# Reading a nanobody interface, mutation by mutation

The target is a bacterial DUF5675 domain-containing protein: MNFIRVIIARRYEIHQTPGSLYVFDHDRAIANVKTLELPWLNNIRRESCIPPGTYDCERFDHPRMGQCWLLNDVPDRSEIMIHAGNFASGKKVDIEGCIMPGLRFIDINLDGNLDVADSVKAMNILRAILPDKFKLTIL

The starting nanobody, numbered sequentially like the target: QVQLQESGGGLVQPGGSLRLSCAASGSISSFDVIGWYRQAPGKQRELVAAIFSDGATFYADSVKGRFTISRDNAKNTVYLQMNSLKPEDTAVYYCTALVRGEYVAYWGQGTQVTVSS

The predicted pose of the binder on its target:
Amino acid sequence: MNFIRVIIARRYEIHQTPGSLYVFDHDRAIANVKTLELPWLNNIRRESCIPPGTYDCERFDHPRMGQCWLLNDVPDRSEIMIHAGNFASGKKVDIEGCIMPGLRFIDINLDGNLDVADSVKAMNILRAILPDKFKLTIL
Amino acid sequence: QVQLQESGGGLVQPGGSLRLSCAASGSISSFDVIGWYRQAPGKQRELVAAIFSDGATFYADSVKGRFTISRDNAKNTVYLQMNSLKPEDTAVYYCTALVRGEYVAYWGQGTQVTVSS
Repeated sequence: MNFIRVIIARRYEIHQTPGSLYVFDHDRAIANVKTLELPWLNNIRRESCIPPGTYDCERFDHPRMGQCWLLNDVPDRSEIMIHAGNFASGKKVDIEGCIMPGLRFIDINLDGNLDVADSVKAMNILRAILPDKFKLTIL
Repeated sequence: QVQLQESGGGLVQPGGSLRLSCAASGSISSFDVIGWYRQAPGKQRELVAAIFSDGATFYADSVKGRFTISRDNAKNTVYLQMNSLKPEDTAVYYCTALVRGEYVAYWGQGTQVTVSS
């Protein structure tokens, strides 16, 4: 029986959206990782993070990135996923406002924007505990 | 559509208590989650506590054990009981809600909490 619930609590900044992702089993928090998304720019494709709301997520085996989760029915967006990523700061954006988990924030490329570190390690934590399907609430 | 109105803020000494209220114009049983953010001067807004439609709760580490979120469905109101208040709890506190099936967050206007001796 699957009682896993995931929330992301965002901090909306001008150039990016850092956040904290929490995994609950029933009422008990069992994991907490950082996330990084694009800034909120009115849901514009390739430029904006996705709207706040509750989304159905399902496991997706990406040919390049491996196991990740696809968010279903995102308004006006396609291929929004939770996956490992290097940077969200302006130069390369994975498809259309994905969510990149990590263990800490750091300005790796010294451009004044934060990046997430240890994204693969954070994904492995999530891969170990998240089911094939779960609900994600983004605040 | 949904309107959120916070109340219960004020000035309190360290170690004191306050109870914030968030009254909603619609039935809170239709909300996926109702929560409280706070924003201190010169800082970014942070999630403090949340209560989900099934009764599950979330608390930031900085407030665990001191704050309790609860709801009264008959009054369409969510409460934040804040005990053992500290100067670092000084902030404007905002109620926020997600309605099931909607993709927009509703926000109240905020209520000031000041913890000072």

All structures here are computer-generated, and all binding effects are predicted from them rather than measured.

## Across the three CDR loops

What happens if the binder takes F52->L + L98->Y, in CDR2 and CDR3?

Prediction: Binding weakens sharply. Originally, F52 rests against target R5, I7 and T137, and L98 against target G53 and L139. The mutant cannot be placed reliably on the target, so contacts cannot tell us which mutation is responsible.

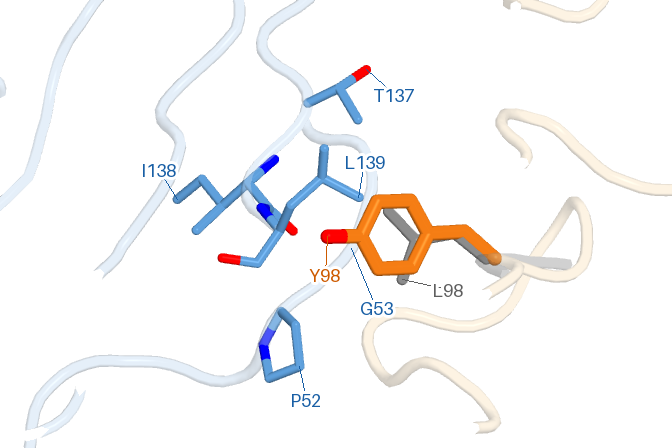
Binder L98->Y overlaid on the earlier pose near target G53 and L139, with the old side chain gray, the new one orange and target residues blue. Each close-up shows one of several predicted models, with close polar atoms joined by dashes; the description keeps to bonds found in a majority of the models.

How about adding positive charge to CDR2 and CDR3 with T57->K + Y103->R?

Prediction: The pair stabilizes the complex and becomes the baseline, the design on which further mutations are made. Y103 lay against target P51, Y55 and P75; arginine stays against Y55 and P75 and adds a hydrogen bond to the target's T54 backbone. Position 57 merely trades a glancing contact with target F24 for one with D27. Neither mutation can be credited alone.

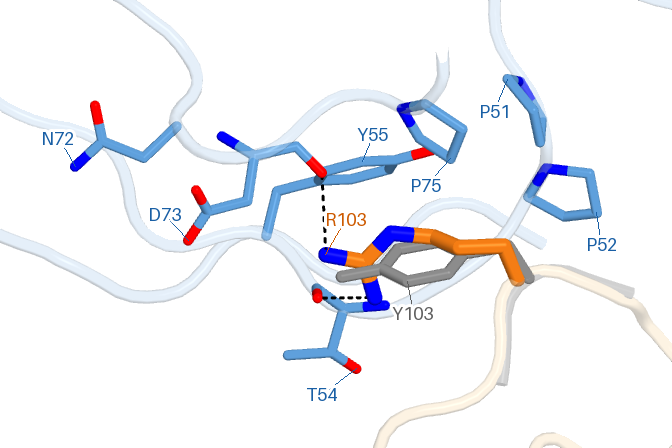
Binder Y103->R beside target P51, T54, Y55 and P75.

What does D32->I do in CDR1?

Prediction: It greatly destabilizes the complex. Aspartate hydrogen-bonds to target T54, whereas isoleucine has no polar side-chain group and only grazes it. Losing that bond is the likely cost.

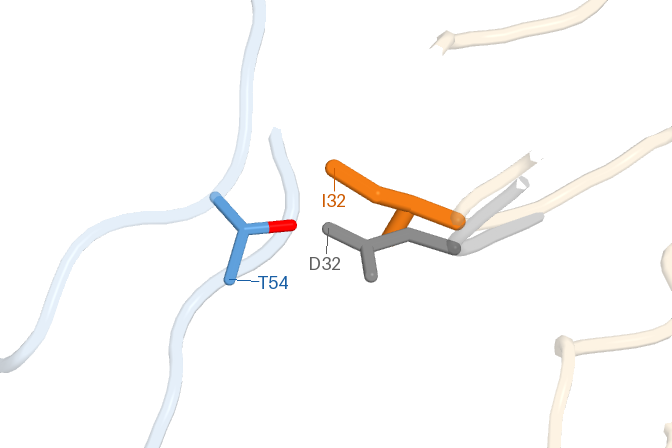
Binder D32->I next to target T54.

Suppose a small CDR3 side chain grows, through A105->L?

Prediction: Binding strengthens, and L105 joins the baseline. Alanine contacted target P52, while leucine reaches L139 as well. The added hydrophobic coverage seems to outweigh the loss of binder Y37's contact with that same leucine.

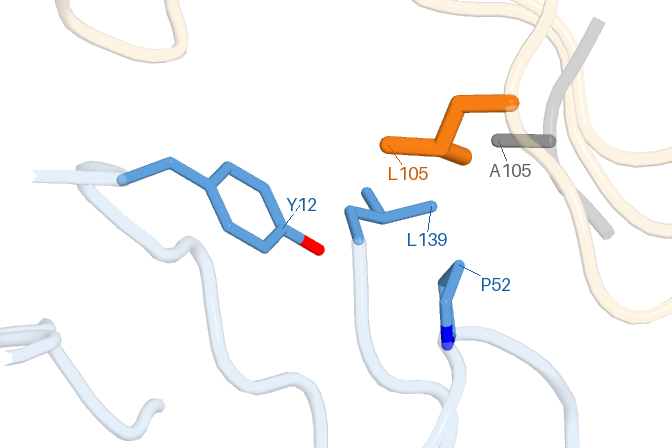
Binder A105->L with target Y12, P52 and L139.

What does L98->Y do on its own?

Prediction: The complex is strongly destabilized. Leucine fitted against target G53 and L139, but with tyrosine no dependable binding arrangement emerges. The ring may be too bulky for this spot, which could also explain the first mutant.

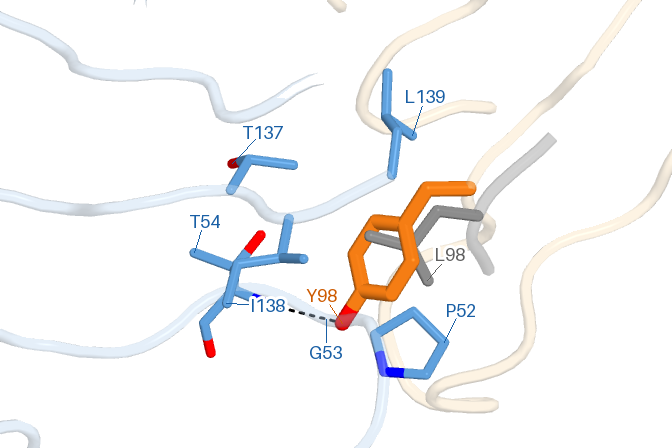
Binder L98->Y near target G53, T137 and L139.

And if tyrosine returns to CDR3 alongside a CDR1 mutation, in S29->L + R103->Y?

Prediction: Binding is essentially unchanged, and the baseline stands. Neither residue at 29 engages the target steadily. Y103 gives up arginine's hydrogen bond to the target's T54 backbone, but keeps P51, Y55 and P75 and adds G53. Either large side chain appears to suit this patch, so the earlier gain need not have come from arginine.

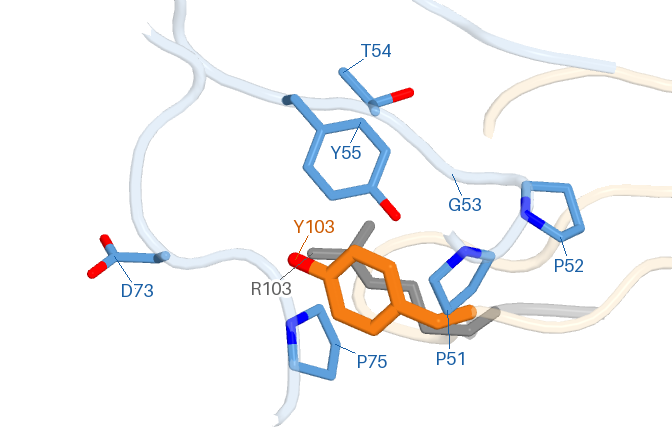
Binder R103->Y among target P51, G53, T54, Y55 and P75.

## CDR2, CDR3 and the target's strands

What follows from F52->L + E102->R, a smaller side chain in CDR2 and a reversed charge in CDR3?

Prediction: The complex is about as stable as before, and neither mutation is kept. Leucine retains target R5 and I7 and exchanges T137 for F24, while position 102 loses its faint contact with target P52 and G53. Elsewhere, binder V33 picks up target T137 and L139, and binder R103 loses its backbone hydrogen bond. Such gains and losses may cancel.

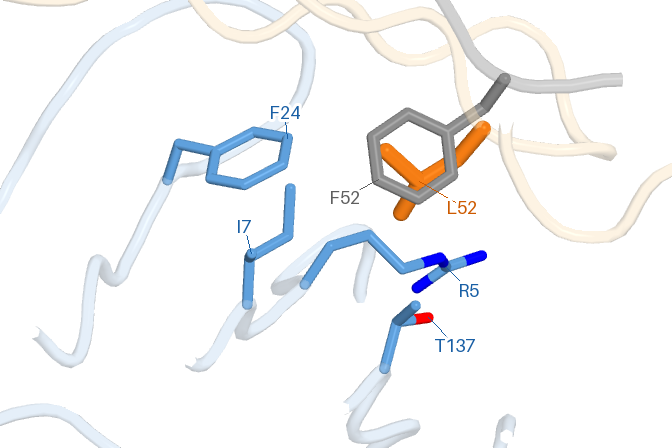
Binder F52->L facing target R5, I7, F24 and T137.

How does the binder respond to I34->N + F52->Y, which add polar groups to CDR1 and CDR2?

Prediction: This mutant strengthens binding, and both mutations enter the baseline. Tyrosine preserves phenylalanine's contacts with target R5, I7 and T137, reaches F24, and hydrogen-bonds to T137. Binder A56 also meets target R5, and binder K64 bonds to the target's D27 backbone. Position 34 has no lasting target contact before or after, making tyrosine the likelier cause, though an indirect contribution from N34 remains possible.

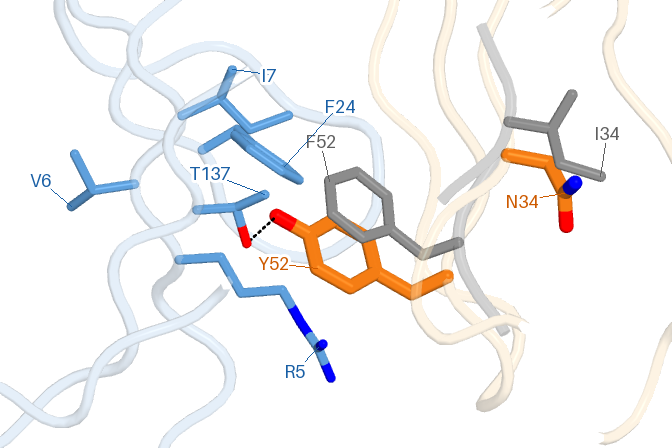
Binder I34->N + F52->Y with target R5, I7, F24 and T137.

What about L98->T + V104->L, both in CDR3?

Prediction: Together they weaken binding. L98 sat against target G53, whereas the shorter, more polar threonine only skims G53, I138 and L139. Position 104 brushes target P52 either way. Taken with the tyrosine result, this suggests that 98 needs a medium-sized hydrophobic residue, although threonine is not tested alone.

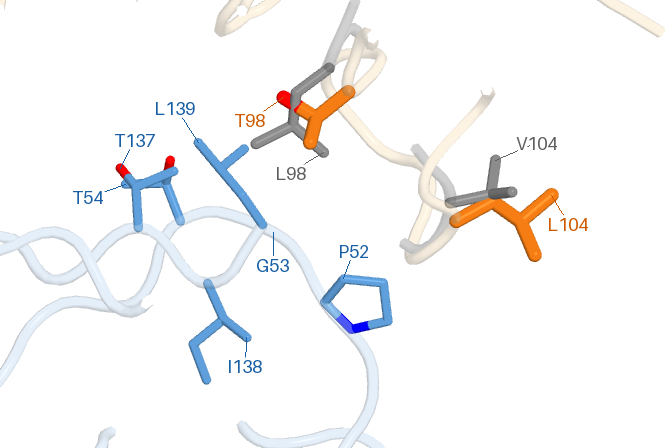
Binder L98->T + V104->L near target P52, G53, I138 and L139.

Where does D54->Q + V104->Y, spanning CDR2 and CDR3, leave the complex?

Prediction: It is far less stable. D54 formed a salt bridge with target R5, and neutral glutamine hardly reaches that arginine. Tyrosine at 104, like valine, only grazes target P52. Binder Y52, A56 and F58 also lose contacts, suggesting a wider disturbance of CDR2.

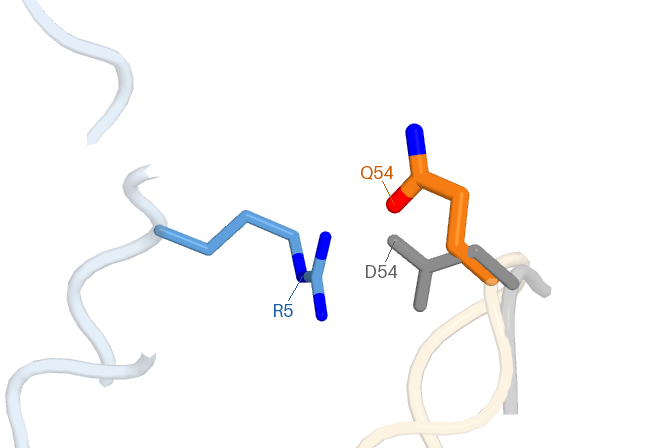
Binder D54->Q beside target R5, with the old binder overlaid on the new pose.

Does a different partner mutation matter, as in D54->Q + E102->L?

Prediction: Again, binding weakens greatly. The salt bridge to target R5 disappears, as does position 102's slight contact with target P52. Since both mutants share D54->Q, the missing charge pair is the simplest explanation.

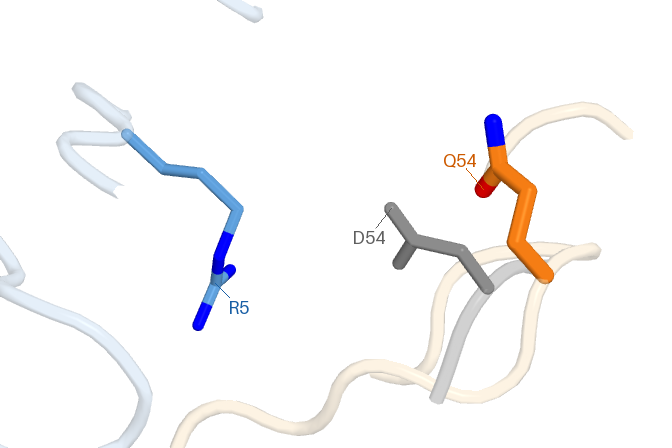
Binder D54->Q and target R5.

What if Y52->I replaces the CDR2 ring with a branched side chain?

Prediction: The mutation severely destabilizes the complex. Isoleucine keeps target I7 but loses R5, F24 and T137, hydrogen bond included. Leucine was tolerated here in an earlier double mutant, so a ring may not be essential. Shape probably matters, since isoleucine branches closer to the backbone and may spread less easily across the strands.

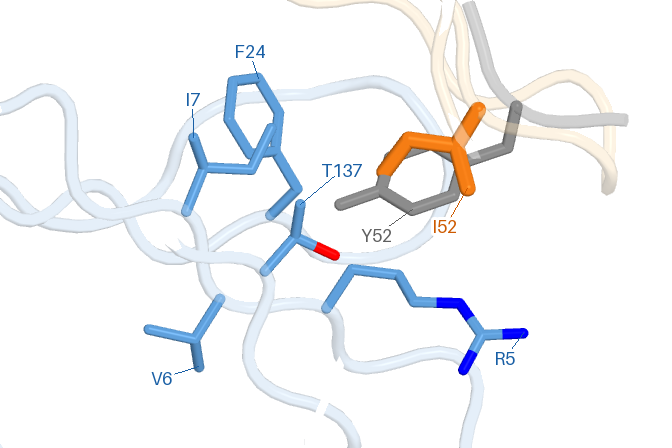
Binder Y52->I against target R5, I7, F24 and T137.

## CDR3 and the target's proline-bearing loops

How does a short polar residue fare in R103->T?

Prediction: Binding becomes weaker. Arginine stretched along target P51, Y55 and P75 and bonded to the T54 backbone; threonine retains only P51. Because tyrosine also covered this patch, reach seems more important than charge.

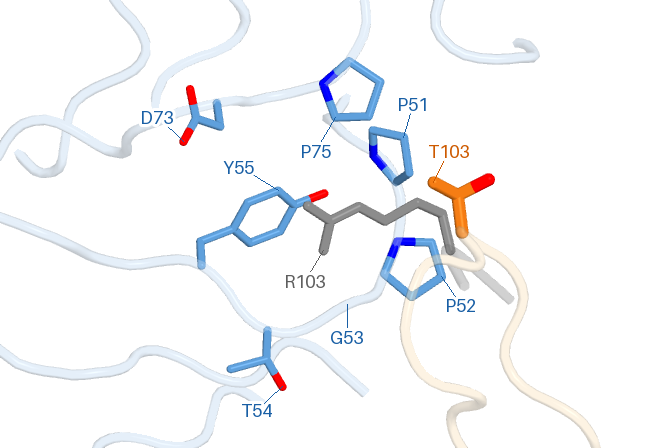
Binder R103->T near target P51, T54, Y55 and P75.

Next door, what comes of E102->P?

Prediction: Proline stabilizes the complex and is carried forward. Glutamate scarcely met target P52, and proline has no persistent target contact, so direct interactions do not explain the gain. Neighboring binder R103, however, gains hydrogen bonds to target Y55 and the P52 backbone, while binder K64 loses its bond to the target's D27 backbone. Proline restricts backbone motion and may hold CDR3 in a favorable shape.

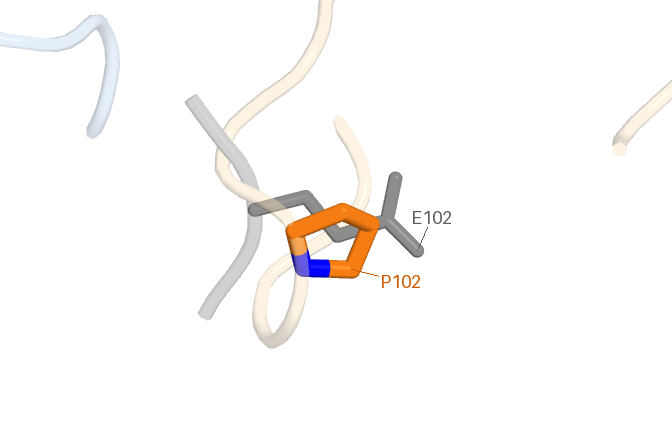
Binder E102->P, with the old binder overlaid on the new pose and no target residue close enough to draw.

## CDR1 and the far end of CDR2

What is the effect of D32->G + F58->I?

Prediction: The mutant binds much more weakly. Glycine loses the hydrogen bond to target T54, as isoleucine did at this position. F58 covered target I7, Y22 and F24, and I58 lets go of Y22; binder Y52 also loses packing against target F24 and T137. Either mutation, or both, could be responsible.

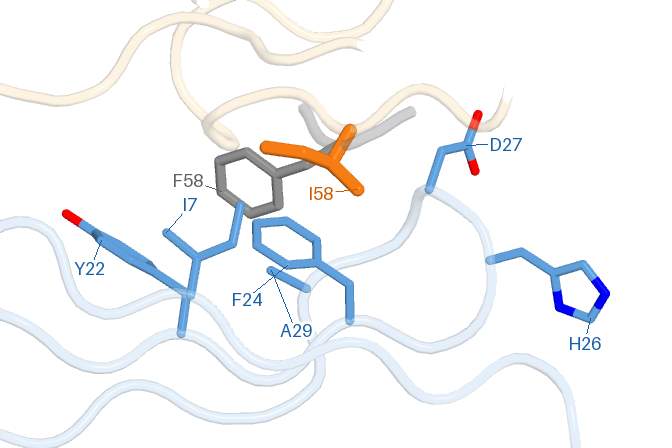
Binder F58->I beside target I7, Y22 and F24.

## The whole interface

The best design carries I34->N + F52->Y + T57->K + E102->P + Y103->R + A105->L. Its interface is modelled with confidence, and it is predicted to bind far more strongly than the starting nanobody.

Its sequence is: QVQLQESGGGLVQPGGSLRLSCAASGSISSFDVNGWYRQAPGKQRELVAAIYSDGAKFYADSVKGRFTISRDNAKNTVYLQMNSLKPEDTAVYYCTALVRGPRVLYWGQGTQVTVSS

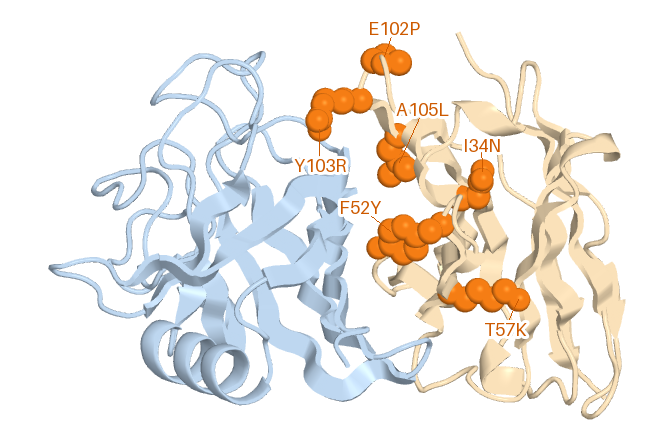
The final complex, with the target pale blue, the binder pale orange and side chains that differ from the start as orange spheres.

So what does this target want? Over its strand residues I7, Y22, F24 and T137, the predictions favor broad hydrophobic coverage from binder Y52 and F58, with the tyrosine also supplying a hydrogen bond. They favor aspartate at binder 54 to pair with target R5, and at binder 32 to bond with target T54. The framework contributes too, though these positions are untested: in the final model Q44 meets target R11, L47 lies on target I7 and L139, and K64 forms a salt bridge with target D27.

In CDR3, the predictions favor leucines at 98 and 105 around target L139, proline at 102, and a long or large side chain at 103 spanning target P51, Y55 and P75. They argue against tyrosine, and probably threonine, at binder 98, isoleucine at 52, a short residue at 103, and giving up either aspartate.